The target is a MarR family DNA-binding transcriptional regulator from Nitratireductor: MDQRDVKSLERQTALALERLAIKLGQYRPAEARTHRLSNQQIIIMAAIFDRPGCNVKAITEETGMFQSTISRSLEGLIASGHVRRGRSNLDSRMTELHLSETGSDILAAVRNEWRSRVSALLSGLQPADRRAAAAGIELLSKELDLQ

The starting design is an 89-residue minibinder: MSEADRALLRYLEENYFFINSMDPEDQERFFRAFLRALSSSDPELAKAAARILSEILFDFFGYDDDEIEQLMQNPEEAIEALMEEREER

The site includes a helical face of the target at A21, I22, G25 and Q26, a polar stretch from R36 to Q41, and a loop carrying F66 that leads into a helix bearing S68, T69, R72 and S73. The structures and binding effects here are all computed predictions, not experimental findings. Each round makes replacements in the binder and is compared with the template, the best design up to that point.

The first round changes N to P at position 20 and F to R at position 58, and the result is expected to be a weaker binder. Loop residue N20 only grazes target Q40, whereas F58, in helix 3, lies against target R36, L37 and S38. The variant has no reliable pose, but an arginine beside R36 could be repelled.

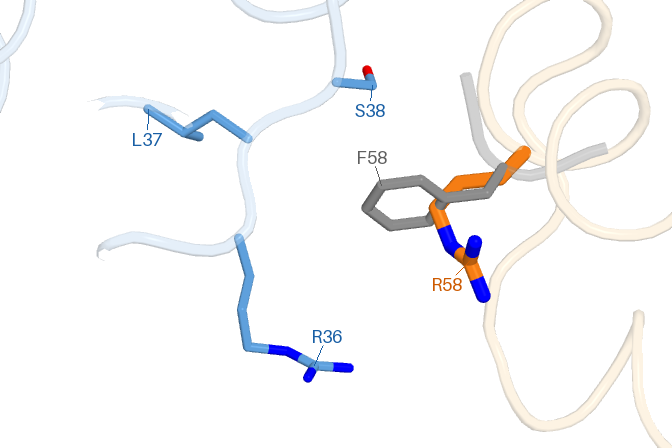
F to R at position 58 near target R36, L37 and S38, with the old side chain gray, the new one orange and target residues blue. Each close-up shows one of several predicted models, with close polar atoms joined by dashes; the description keeps to bonds found in a majority of the models.

Round 2, Y to R at position 63 with D to E at position 65, is also expected to weaken binding. In the template, Y63 rests on target R72 and D65 pairs with target R36. The new arrangement is uncertain, though R63 would again bring like charges together.

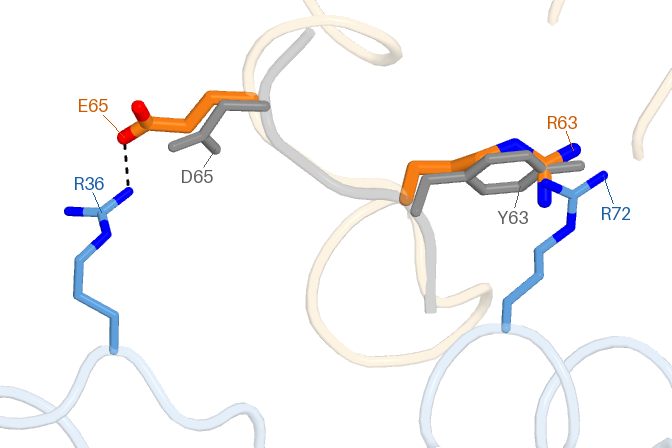
Y to R at position 63 and D to E at position 65, with target R36 and R72.

With F to I at position 17, round 3 leaves predicted binding about the same. This loop side chain shifts from target G25 and Q26 to I22 and G25, while the backbone of binder E13 picks up a hydrogen bond to Q26. The trade appears even, and F17 stays.

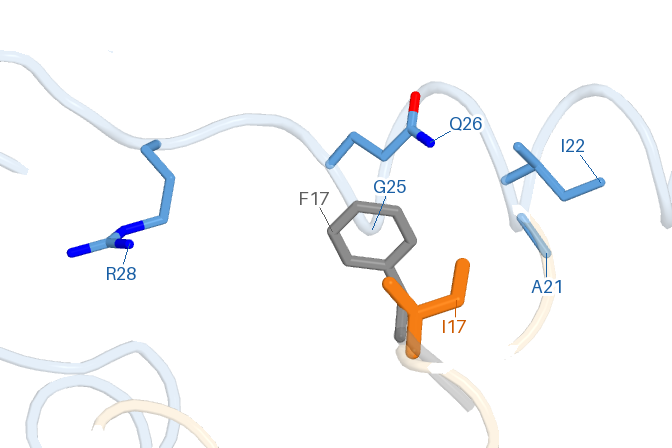
F to I at position 17, with target A21, I22, G25, Q26 and R28.

Round 4 replaces Y with V at position 16, and little change in binding is expected. Y16 only brushes target R28, which may explain the tolerance, although the variant cannot be placed with confidence. The template is unchanged.

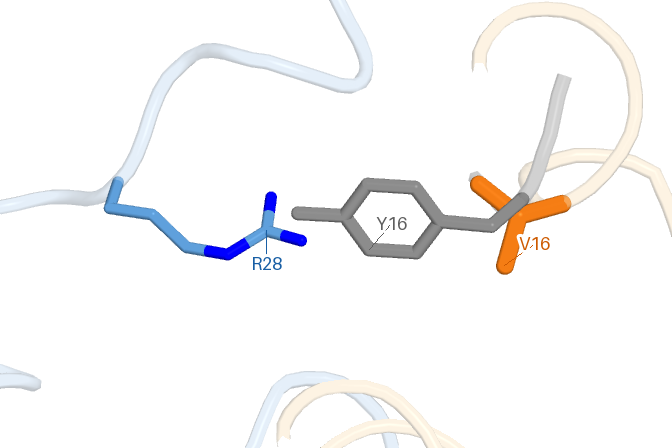
Y to V at position 16, beside target R28.

Round 5 combines E to T at position 13 with D to G at position 59, for what is expected to be a weaker binder. E13 has no lasting contact, but D59 forms a salt bridge with target R28 and hydrogen bonds to the backbone of N39 and Q40. No dependable pose emerges; glycine may loosen helix 3 as well as removing side-chain contacts.

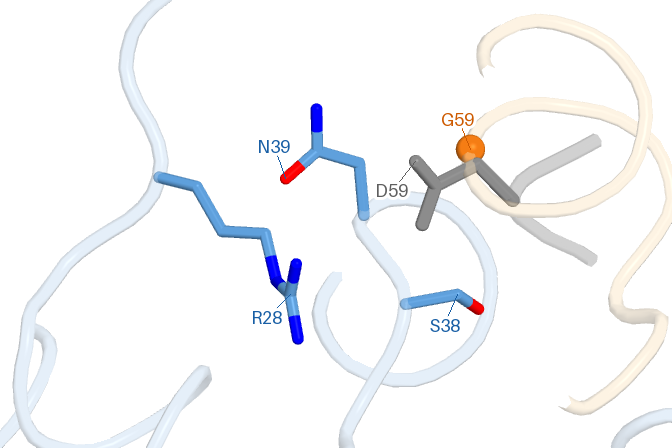
D to G at position 59, with target R28, S38 and N39.

Round 6 brings E to N at position 13 and F to E at position 60, and this design is expected to be a stronger binder. Where F60 simply leans on target Q40, E60 hydrogen bonds to both N39 and Q40, suggesting that these amides prefer a polar partner. N13 only skims target Q26, and binder F17 adds packing on I22. The pair enters the template, their separate contributions unknown.

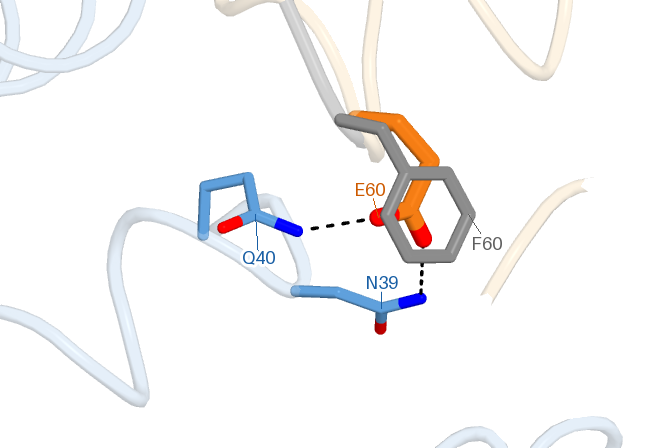
F to E at position 60, with target N39 and Q40.

In round 7, E to L at position 60 and F to V at position 61 are expected to make a much weaker binder. The pose is unresolved, but leucine cannot make the side-chain hydrogen bonds of E60, and valine offers target F66 less surface than the F61 ring does.

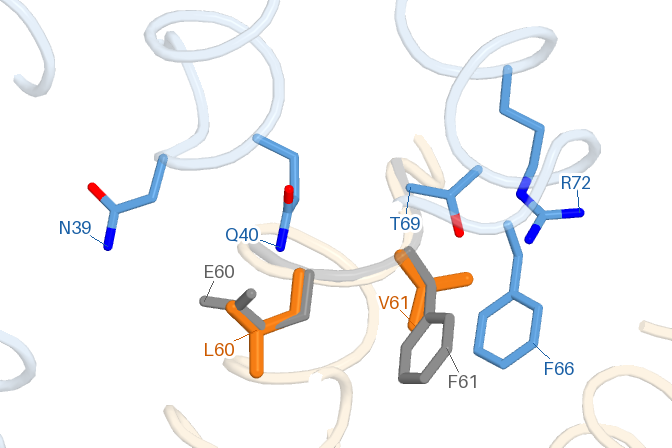
E to L at position 60 and F to V at position 61, with target N39, Q40, F66, T69 and R72.

Round 8 changes G to S at position 62, and a much stronger binder is expected. The glycine, in the loop after helix 3, makes only glancing contact with target T69, R72 and S73. Serine hydrogen bonds to S38 and S73 and packs against R72 and S73, while binder E60 gains a salt bridge to target R28. A small hydroxyl seems well suited to linking two segments of the target, and S62 is carried forward.

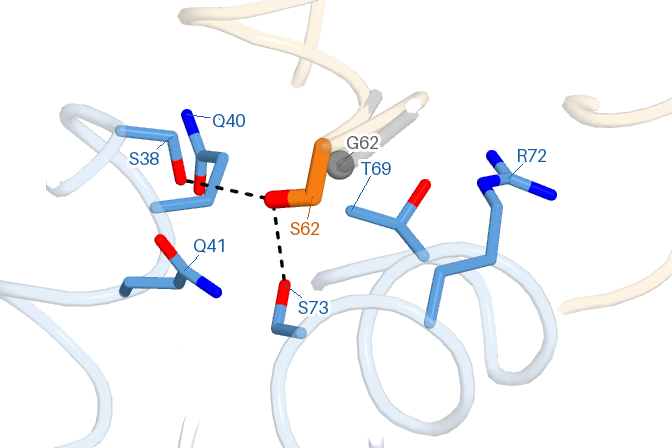
G to S at position 62, among target S38, Q40, Q41, T69, R72 and S73.

F to Q at position 58 and R to L at position 86 follow in round 9, with binding expected to be far weaker. Q58 gives up the ring's packing along target R36 to S38, barely reaching S38, and binder E60 loses its bridge to R28. Since L86 still meets target F66 as R86 does, position 58 is the likelier cause.

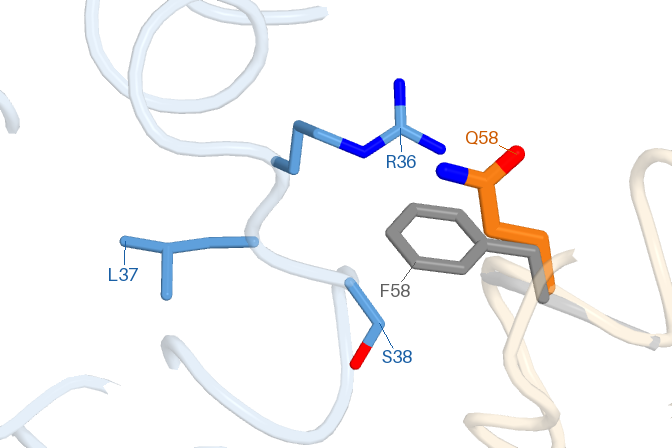
F to Q at position 58, with target R36, L37 and S38.

Round 10 pairs F to Y at position 58 with R to M at position 89, and the expectation is a weaker binder. Y58 hydrogen bonds to the backbone of target R36 and still touches S38, but no longer packs on R36 or L37. M89 keeps the contact with target F66. Binder L82 and E85 make new contacts, yet target R72 loses its packing with S62 and its salt bridge with E85, losses that may outweigh the gains.

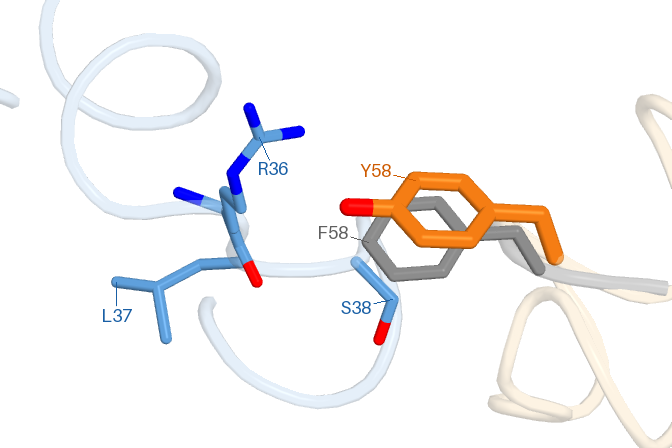
F to Y at position 58, with target R36, L37 and S38.

Round 11 introduces Q to F at position 27 and R to Y at position 86, and is expected to yield a stronger binder. From helix 2, F27 packs on target F66, which Q27 scarcely reaches, while Y86 maintains the contact from helix 5. Surrounding that ring with aromatics plausibly buries it better. Binder N20 also gains contacts with target Q40 and M65, though E85 loses its bridge to R72. Both replacements join the template.

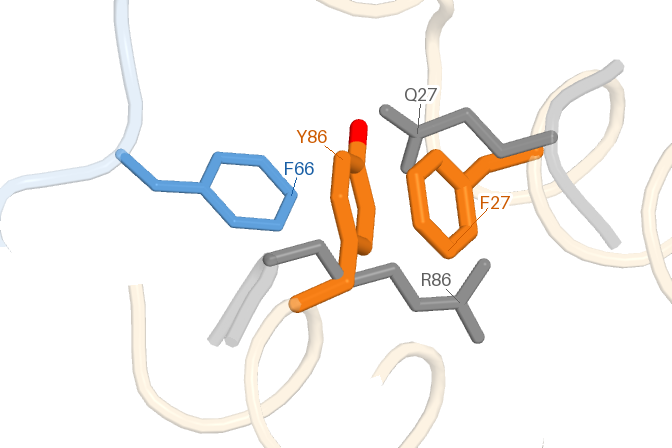
Q to F at position 27 and R to Y at position 86, around target F66.

For round 12, E to D at position 14, predicted binding is essentially unchanged. The shorter acid in helix 1 still packs on target I22 and adds a hydrogen bond to Q26, apparently worth little. E14 remains.

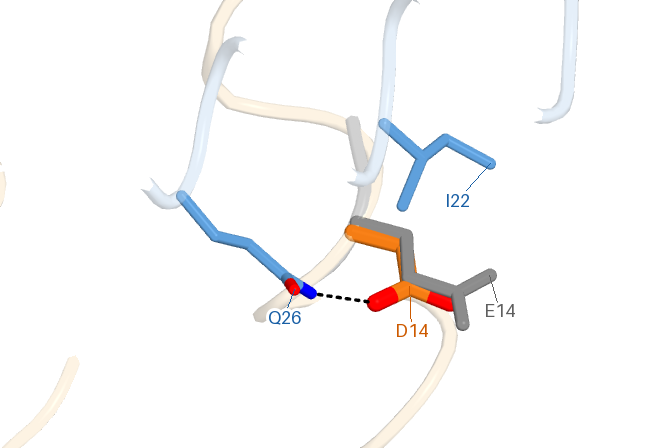
E to D at position 14, with target I22 and Q26.

Round 13 makes F to W at position 17 and Y to W at position 63, and the product is expected to be a weaker binder. W17 keeps target A21 and I22 but loses G25, and W63 lies on R72 as the tyrosine does. Although binder E85 regains its salt bridge, F18 leaves target A21 and N20 leaves Q40 and M65, so the extra bulk may displace neighbors.

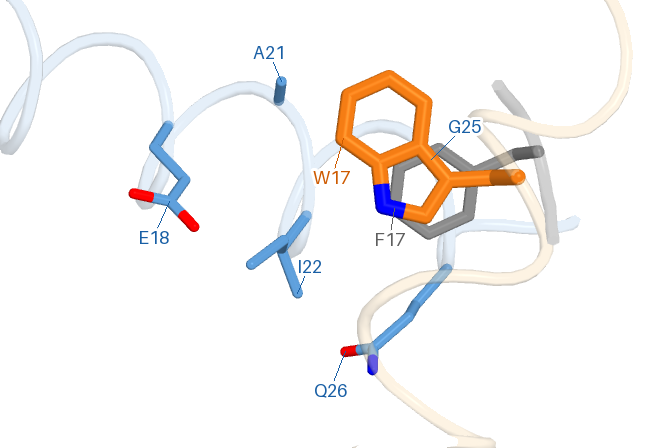
F to W at position 17, with target E18, A21, I22, G25 and Q26.

A stronger binder is expected from round 14, N to Q at position 20 with D to N at position 59. The longer Q20 exchanges target Q40 and M65 for packing on F66 and T69, with hydrogen bonds to T69 and the F66 backbone. N59 forgoes the salt bridge to target R28 but keeps its packing and its backbone hydrogen bonds with N39 and Q40, so the charge seems dispensable. Binder E85 recovers its bridge to R72, and this design becomes the template.

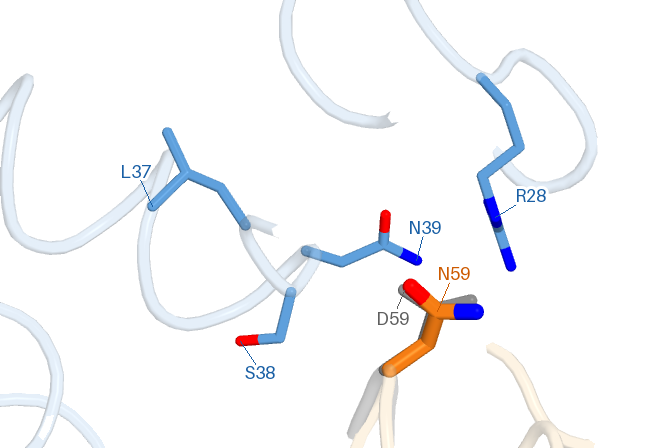
D to N at position 59, with target R28, L37, S38 and N39.

Round 15 tries F to V at position 58 and E to Y at position 60, and binding is expected to weaken sharply. With no trustworthy pose, one can only infer that valine is too short to cover target R36 to S38, or that tyrosine is a poor substitute for the carboxylate at N39 and Q40.

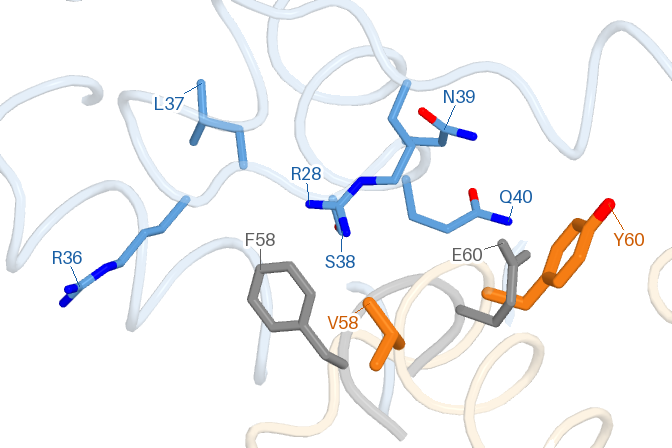
F to V at position 58 and E to Y at position 60, with target R28 and R36 to Q40.

In round 16, D to P at position 65 and E to Q at position 85 give what is expected to be a weaker binder. P65, in helix 4, makes no stable contact where D65 pairs with target R36. Q85 hydrogen bonds to target S68 and R72 and packs on F66, but cannot form the salt bridge of E85. Losing both ion pairs is a plausible explanation.

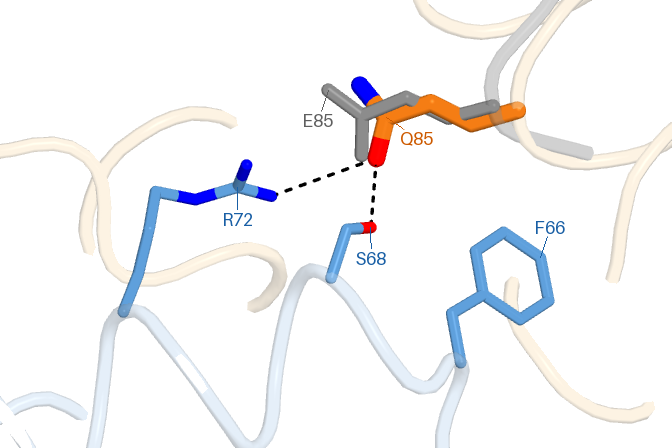
E to Q at position 85, with target F66, S68 and R72.

The best design overall comes from round 14 and carries N13, Q20, F27, N59, E60, S62 and Y86. Its interface is confidently modelled, and it is expected to be a much stronger binder than the starting design: MSEADRALLRYLNENYFFIQSMDPEDFERFFRAFLRALSSSDPELAKAAARILSEILFNEFSYDDDEIEQLMQNPEEAIEALMEEYEER

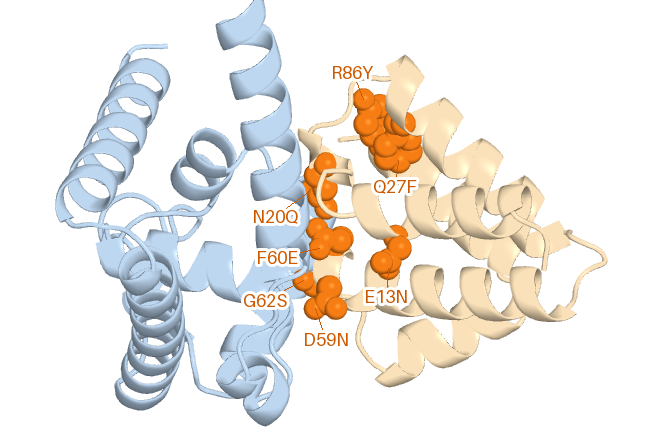
The final complex, with the target pale blue, the binder pale orange and side chains that differ from the start as orange spheres.

For this target, the predictions favor an interface built around binder positions 58 to 63. They point to phenylalanine at 58 along target R36 to S38, asparagine or aspartate at 59 with its backbone paired to N39 and Q40, and glutamate at 60 for those two amides. Serine at 62, linking target S38 and S73, is the clearest single gain. Binder F61 and Y86, introduced aromatic F27 and glutamine at 20 suit the region around target F66, while Y63 and the acids D65 and E85 complement target R72 and R36. Binder positions 14, 16 and 17 tolerate the modest replacements tried.

The predictions discourage replacing F58, putting leucine or tyrosine at 60, glycine at 59, proline at 20 or 65, tryptophan at 17 and 63, or arginine opposite the target's own arginines. All of those cautions come from paired replacements, so they are less certain than the preference for S62.